The target is Enhancer of rudimentary homolog.

Target sequence: MSHTILLVQPTKRPEGRTYTDYESVNGCMEGVCKLYEEHWKRMNPNSPSITYNISQLCDFIDDVADLSCFVYQADTQTYQPYNKDWIKEKIDMLLC

Starting nanobody, numbered sequentially along its chain: QVQLVESGGGLVQAGGSLRLSCAASGRPSGTFARGWFRQAQGKEREFVATIRLIGGTTYYTNSVKGRFTISRDDATNTVYLQMNSLKPEDTAIYYCAASLRLSPDGPQRPEDYDYWGQGTQVTVSS

Predicted complex (target, then binder):
């Protein structure tokens, strides 16, 4: 269980930046999935259903202006920063 | 390709418990969700439970909430369905399934699932 902070800046506008705490990396990656789901619902409010695959999620991640996470390291008592590429790879690993 | 194998079915008295297992073999790259469906004789296959593999959020059909628990073991790539307080209407062939798709509610439709097991019979006697 590694406390994880997700930084999201949806567009180039820095006033839209948010930080969200999660109990774990797995929970944080679910938060990334939910971010896409919320985006989709906002863009398609009349759509009767939403299902998506890894390719659609990764395209969304690529389009977000800034997406990073900070993972607590118990052995050093520090937060390690990770970027979009790490996040995509981690999601892919969790699906194996 | 993914192969899913159910086990743990059988005959049990009403009020009893069973634990179903679904082992996955192969490398199911891109699997977002694992689920259980059931089909009683003469009826359509119906959703029972699903677990999202990222985050572990679970969803259940109303008739099993509070009685059934879906869980997974990442180390063995196995998904379980713990079935408690079993009723005769729970009698069915139980199928495990895996989806390459995700949705906010699961997914819960059979057409959303890409891989299926052969099924295991659960019979609950009164």
């Amino acid at each position: 269980m590694s406390h994880t902070i997700l930084l999201v800046q949806p567009t180039k506008r820095p006033e839209g930046r948010t930080y969200t705490d999660y109990e774990s990396v797995n929970g944080c990656m679910e938060g990334v999935c939910k971010l896409y789901e919320e985006h989709w619902k906002r863009m398609n409010p009349n759509s009767p259903s939403i299902t998506y695959n890894i390719s659609q999620l990764c395209d969304f991640i690529d389009d977000v202006a800034d997406l990073s996470c900070f993972v607590y390291q118990a052995d050093t008592q520090t937060y390690q920063p990770y970027n979009k590429d790490w996040i995509k790879e981690k999601i892919d690993m969790l699906l194996c | 390709q993914v192969q899913l194998v159910e086990s743990g079915g059988g005959l049990v008295q009403a009020g009893g418990s069973l634990r179903l297992s679904c082992a996955a073999s192969g490398r199911p790259s891109g699997t977002f969700a694992r689920g259980w469906f059931r089909q009683a004789q003469g009826k359509e296959r119906e959703f029972v439970a699903t677990i999202r593999l990222i985050g572990g959020t679970t969803y259940y059909t109303n008739s099993v909430k509070g009685r059934f628990t879906i869980s997974r073991d990442d180390a063995t790539n196995t998904v379980y369905l713990q079935m408690n307080s079993l009723k005769p209407e729970d009698t069915a062939i139980y199928y495990c399934a895996a989806s390459l798709r995700l949705s906010p509610d699961g997914p819960q439709r059979p057409e959303d699932y890409d891989y299926w097991g052969q099924g295991t019979q659960v019979t609950v006697s009164s």

All structures here are predictions, and every binding outcome comes from scoring those modelled interfaces, not from measurement.

## Variant 1: F32S

F32S leaves predicted binding about the same. In CDR1, Phe32 lies against target Asn53, Ile54, Leu57 and Leu95, whereas serine only grazes Leu95. The contacts do not explain why so much lost packing costs so little. Phe32 stays.

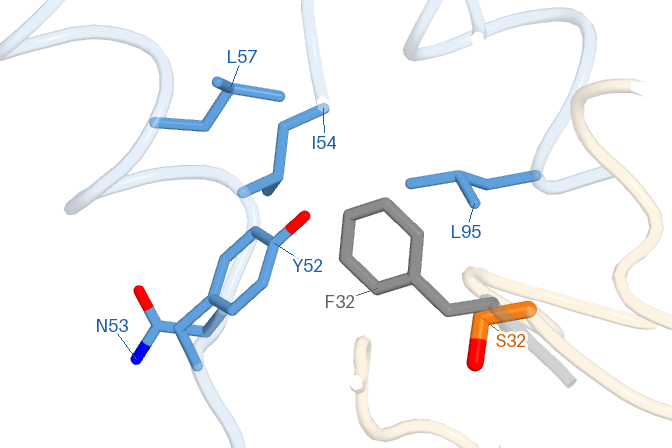
F32S beside target Asn53, Ile54, Leu57 and Leu95, with the old side chain gray, the new one orange and target residues blue. Each close-up shows one of several predicted models, with close polar atoms joined by dashes; only those that persist from model to model count as bonds in the text.

## Variant 2: I54F

I54F is strongly disfavored by the calculation. The binder's Ile54, in CDR2, nestles among target Met29, Glu30, Cys33, Ile91, Leu94 and Leu95. With phenylalanine, no reliable binding arrangement emerges, suggesting that this largely hydrophobic site cannot accommodate the ring. Isoleucine is retained.

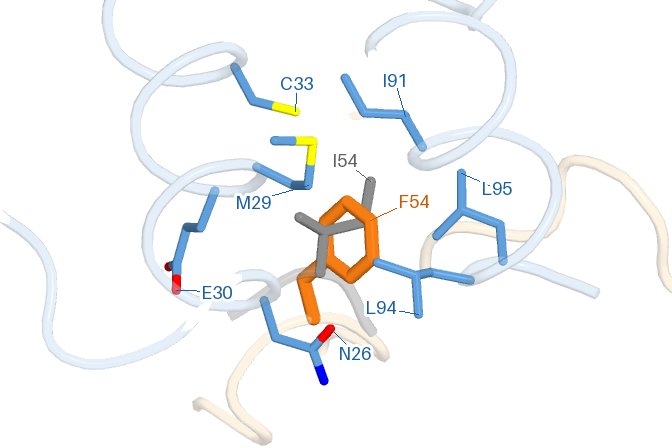
I54F with target Met29, Glu30, Cys33, Ile91, Leu94 and Leu95.

## Variant 3: L53S

With L53S, the modelled interface is essentially level with the parent sequence. Leu53 in CDR2 has no consistent partner, and serine merely brushes target Leu94 and Leu95, so the position appears peripheral. The substitution is not kept.

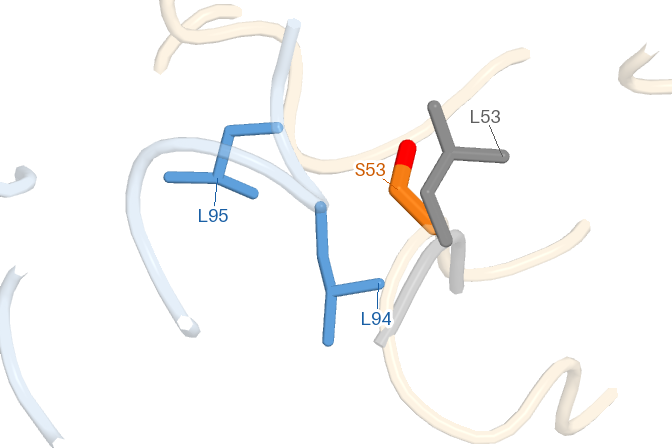
L53S near target Leu94 and Leu95.

## Variant 4: S103F

S103F is predicted to strengthen binding. Both side chains at this CDR3 position rest on target Thr51, but the ring may cover it more fully. Elsewhere, binder Phe32 reaches target Tyr52, and framework Arg72 hydrogen-bonds to the backbone of target Leu94. The gain comes despite losses that include the salt bridge from binder Arg52 to target Glu37. This variant becomes the parent sequence.

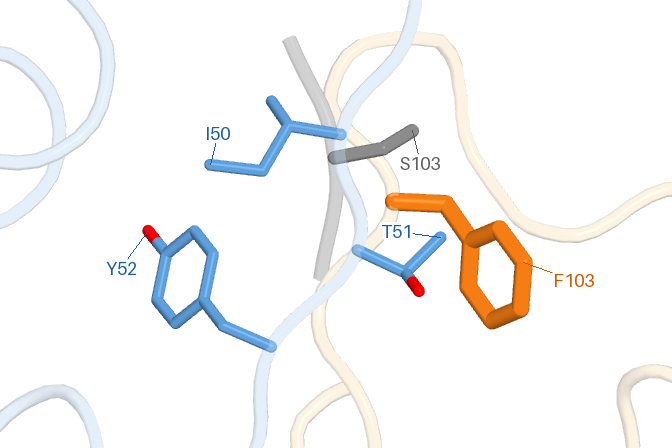
S103F alongside target Ile50, Thr51 and Tyr52.

## Variant 5: T31I

The modelled interface improves greatly with T31I. This CDR1 residue keeps its backbone hydrogen bond to target Leu95 and adds packing against Cys96, the last residue of the target chain. Exchanging a hydroxyl for more hydrocarbon plausibly suits that weakly polar neighbor. T31I joins S103F in the parent sequence.

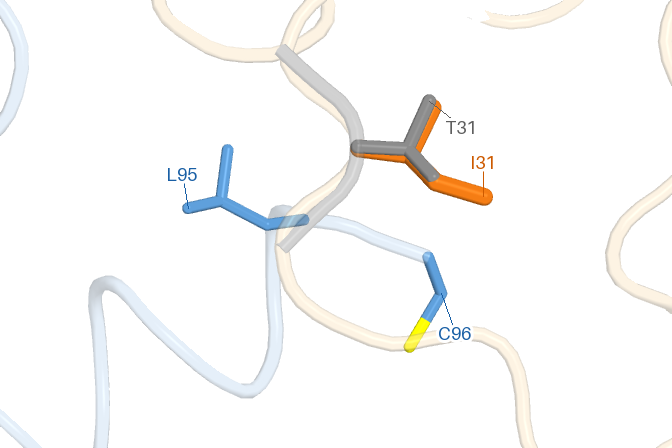
T31I next to target Leu95 and Cys96.

## Variant 6: I31L

I31L makes no appreciable difference to the score. Leucine preserves both the backbone bond to target Leu95 and the contact with Cys96, suggesting that hydrophobic bulk matters more here than the pattern of branching. Ile31 remains.

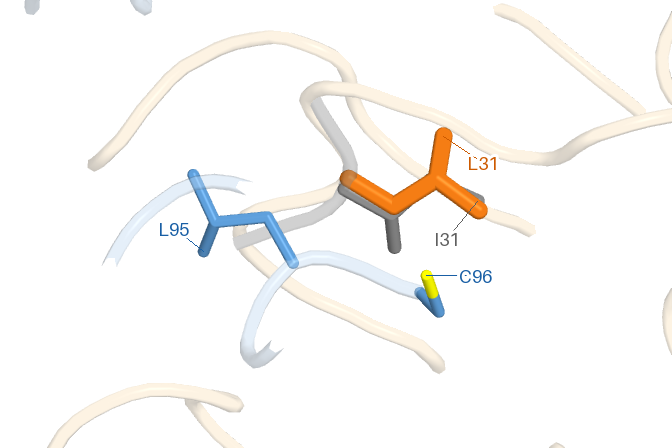
I31L with target Leu95 and Cys96.

## Variant 7: L102S

The calculation favors L102S. Like leucine, serine at this CDR3 position touches target Tyr52 and pairs with it backbone to backbone. Binder Arg52 regains its salt bridge to target Glu37, and binder Pro104 meets target Ser49. A smaller side chain may let the loop settle while still contacting the tyrosine. L102S is carried forward.

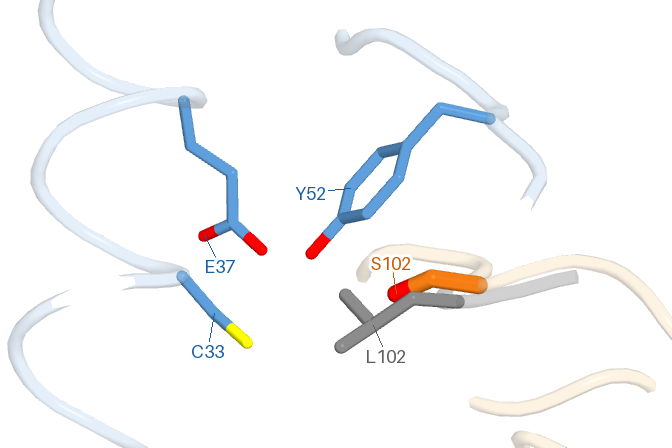
L102S among target Cys33, Glu37 and Tyr52.

## Variant 8: L100I

L100I is neither favored nor disfavored. Leu100 in CDR3 only skims target Tyr52 and Asn53, and isoleucine adds an equally faint touch on target Ile54. Such loose contact probably cannot distinguish the isomers, and leucine stays.

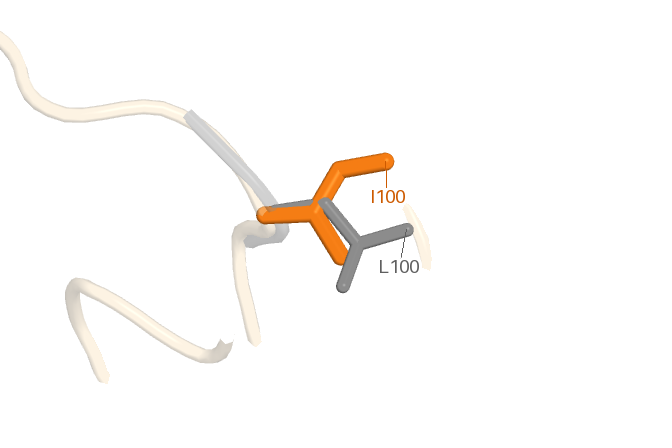
L100I, with no target residue close enough to be drawn.

## Variant 9: S102G

S102G is predicted to weaken binding. Glycine keeps the backbone bond to target Tyr52 but no longer packs against it, and binder Arg101 loses that contact too. Binder Arg52 also comes near the like-charged target Lys34. Together with L102S, this suggests that a small side chain serves better than none, perhaps because glycine loosens the loop. Ser102 is retained.

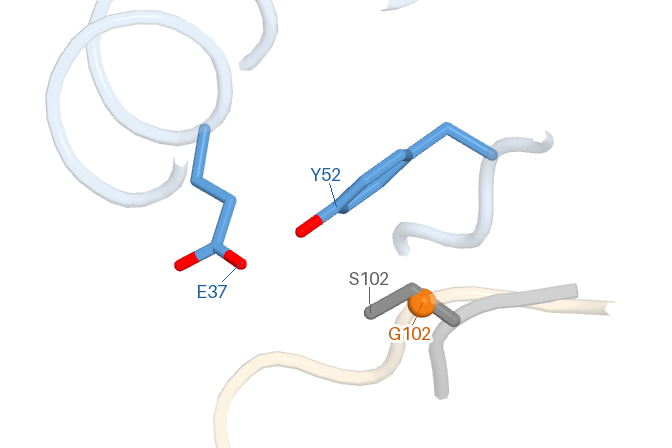
S102G beside target Glu37 and Tyr52.

## Variant 10: P104V

Predicted binding holds steady with P104V. Proline in CDR3 contacts target Ser49, while valine lies against Glu37 and Ile50. Valine also has the backbone NH that proline lacks, and it forms a backbone hydrogen bond with Ile50. The new contacts seem only to offset what is given up, so Pro104 stays.

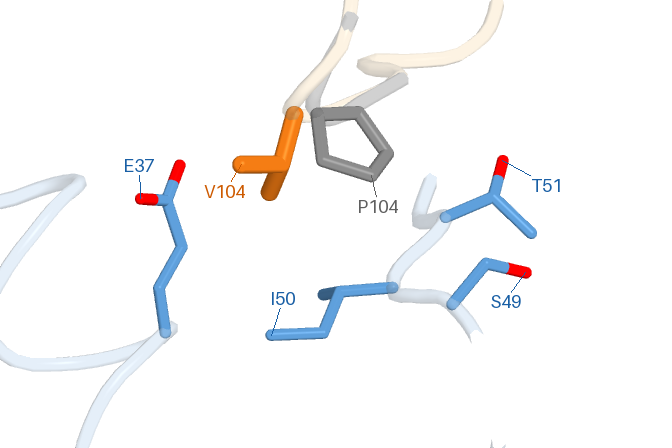
P104V with target Glu37, Ser49, Ile50 and Thr51.

## Variant 11: F32I

F32I is inferior by the score. Phe32 now spans target Tyr52, Asn53, Ile54, Leu57 and Leu95, of which isoleucine reaches only Tyr52. The backbone bond to Tyr52 also shifts from binder Ser102 to Leu100. Lost coverage may be responsible, although serine was tolerated here in the starting design, so the cost may depend on the substitutions adopted since. Phenylalanine stays.

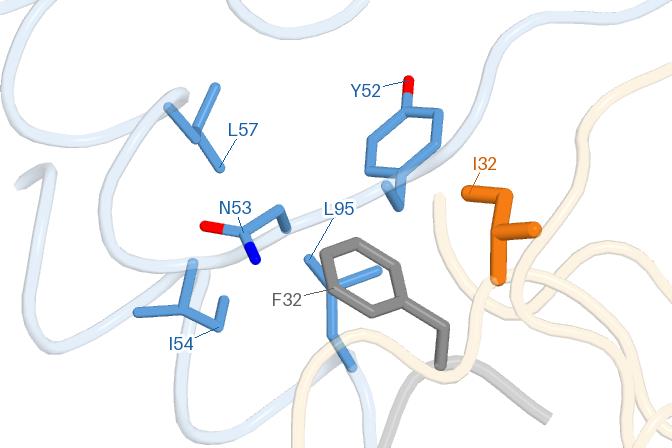
F32I facing target Tyr52, Asn53, Ile54, Leu57 and Leu95.

## Variant 12: G55S

G55S scores on a par with the parent sequence. Serine turns a marginal CDR2 contact with target Glu30 into packing, while binder Arg52 switches its salt bridge from target Glu37 to Glu30 and approaches Lys34. These exchanges appear to cancel, and Gly55 remains.

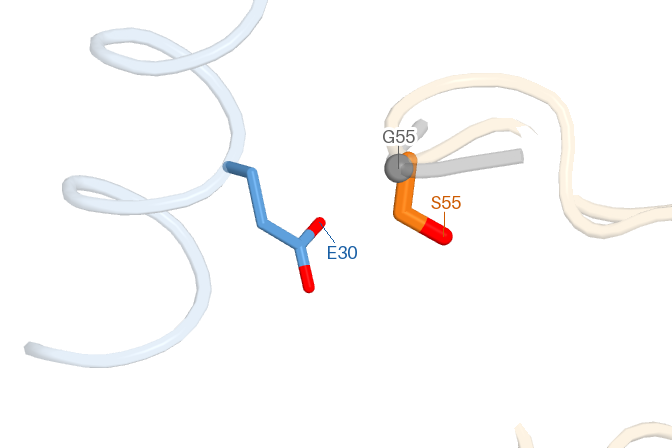
G55S next to target Glu30.

## Variant 13: G30M

The modelled interface deteriorates sharply with G30M. Gly30 in CDR1 makes a backbone hydrogen bond to target Leu95. Methionine replaces this with side-chain packing on target Ile54 and Leu95, and binder Pro28 loses target Cys96. A bulky side chain probably prevents the close approach that the bond requires. Glycine is kept.

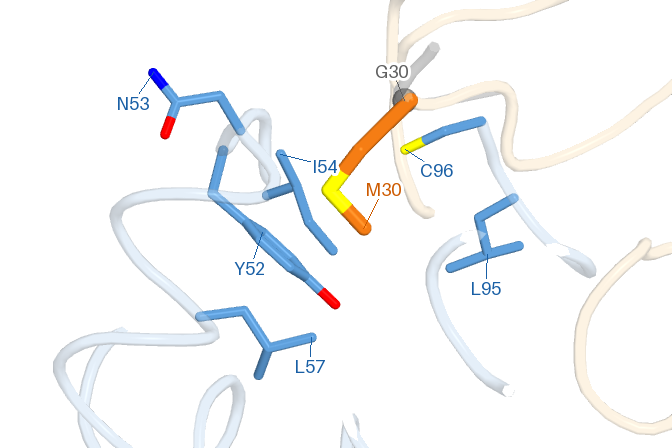
G30M with target Ile54, Leu95 and Cys96, the old binder laid onto the new pose.

## Variant 14: G30F

G30F is likewise far inferior by the score. The ring touches target Ile54, Asp92 and Leu95, but the backbone bond again disappears. Binder Pro28 and Ile31 both leave target Cys96, and binder Ser29 loses its hydrogen bond to target Asp92. Added hydrophobic contact apparently cannot compensate for disturbing CDR1. Gly30 stays.

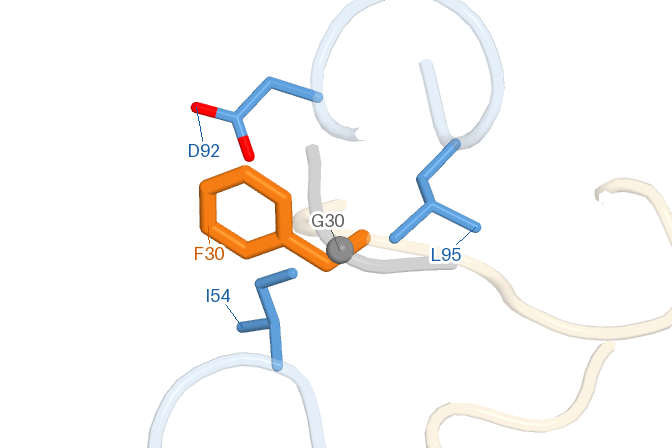
G30F against target Ile54, Asp92 and Leu95.

## Variant 15: R34Y

The calculation is indifferent to R34Y. Arginine and tyrosine at this CDR1 position both hydrogen-bond to the backbone of target Cys96, and tyrosine also packs against it. Binder Arg72 moves its bond from target Leu94 to Cys96. A positive charge at position 34 thus seems dispensable, but Arg34 remains.

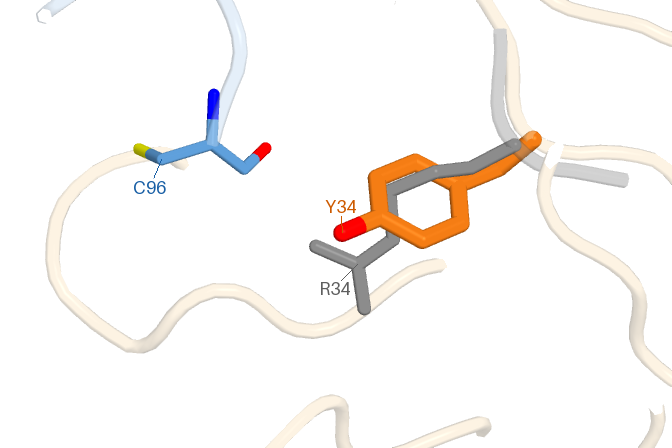
R34Y beside target Cys96.

## Variant 16: F32H

F32H is predicted to weaken binding substantially. Histidine still contacts target Tyr52, Asn53 and Leu95, but gives up packing on Ile54 and Leu57, gaining a hydrogen bond to the backbone of target Ile54. In this parent sequence, a smaller polar ring seems a poor substitute for hydrophobic coverage. The substitution is dropped.

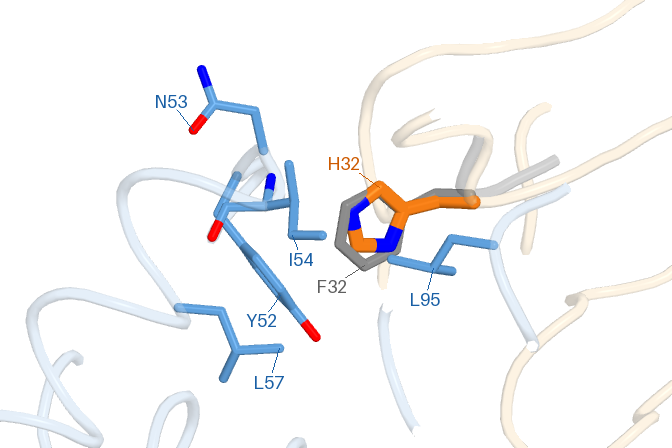
F32H with target Tyr52, Asn53, Ile54, Leu57 and Leu95.

## Variant 17: F32P

The calculation heavily disfavors F32P. Of phenylalanine's partners, proline retains only target Tyr52. CDR3 also slips: Ser102 pairs with the backbone of target Ile50 instead of Tyr52, and Phe103 moves from target Thr51 to Ser49. Proline's short reach and constrained backbone may both contribute. Phe32 is retained.

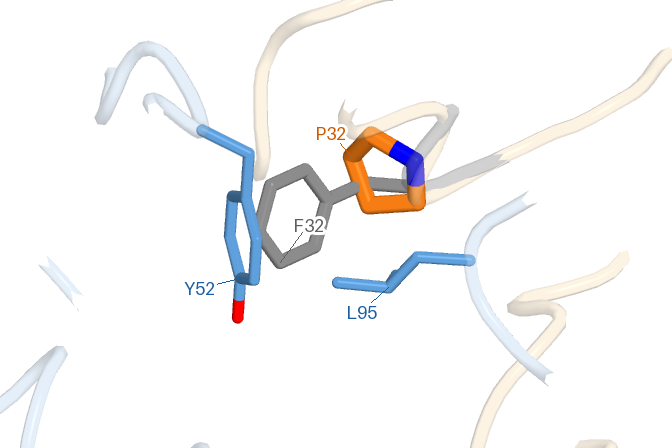
F32P near target Tyr52 and Leu95, the old binder laid onto the new pose.

## Variant 18: F32M

With F32M, the modelled interface deteriorates markedly. Methionine reaches target Tyr52 and Leu95 but misses Asn53, Ile54 and Leu57. A flexible hydrophobic chain apparently cannot replace the broad, flat ring in this background. The parent sequence is unchanged.

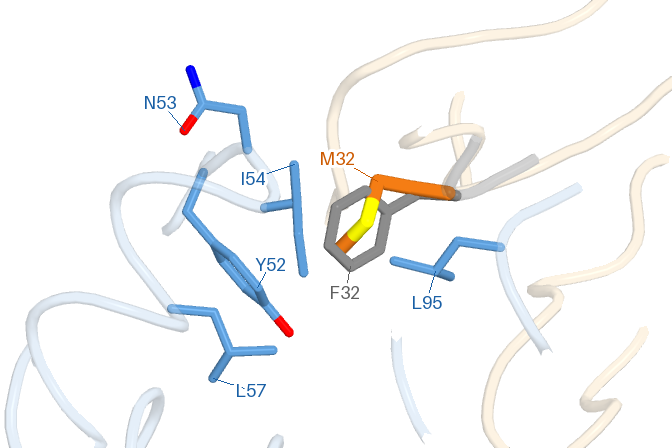
F32M among target Tyr52, Asn53, Ile54, Leu57 and Leu95.

## Variant 19: R52K

R52K has little effect on predicted binding. Arg52 in CDR2 forms a salt bridge with target Glu37, whereas lysine finds no lasting partner. The bridge therefore seems to contribute little, and is unlikely by itself to explain the gain from L102S. Arginine stays.

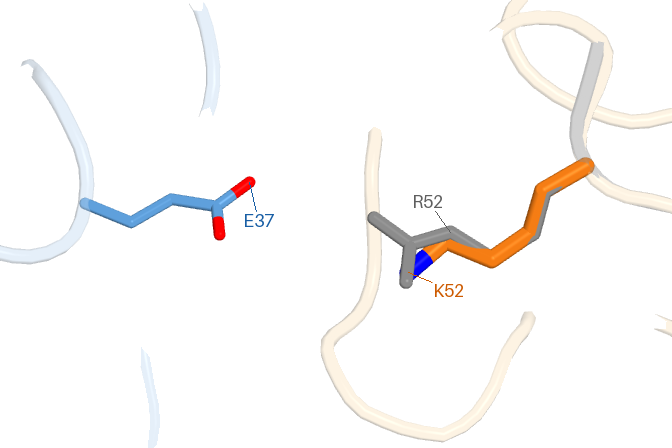
R52K near target Glu37.

## What the target wants from a binder

The best design carries T31I + L102S + S103F. It is far superior to the start by the score, and its interface is predicted with confidence.

Final sequence: QVQLVESGGGLVQAGGSLRLSCAASGRPSGIFARGWFRQAQGKEREFVATIRLIGGTTYYTNSVKGRFTISRDDATNTVYLQMNSLKPEDTAIYYCAASLRSFPDGPQRPEDYDYWGQGTQVTVSS

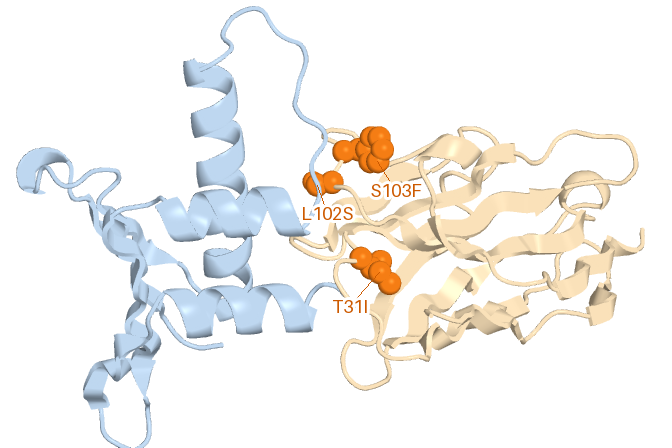
The final complex, with the target pale blue, the binder pale orange and side chains that differ from the start as orange spheres.

The predictions favor a CDR1 fitted closely to the end of the target chain. Binder Gly30 and Ile31 bond to the backbone of target Leu95, and an aliphatic side chain at 31, isoleucine or leucine, covers Cys96. Binder Phe32 bridges target Tyr52, Asn53, Ile54, Leu57 and Leu95. In CDR2, isoleucine at 54 suits the site around target Cys33, Ile91, Leu94 and Leu95. In CDR3, the calculation prefers a small serine at 102, paired with the backbone of target Tyr52, and an aromatic phenylalanine at 103 over Thr51.

The predictions argue against bulky side chains at binder position 30, phenylalanine at 54 and glycine at 102. Once the three retained substitutions are present, every replacement tried for Phe32 is also disfavored. Binder positions 34, 52, 53, 55, 100 and 104 each tolerate the one alternative tried, without predicted gain. Overall, well-fitted hydrophobic packing and backbone hydrogen bonds appear to matter more to this target than salt bridges.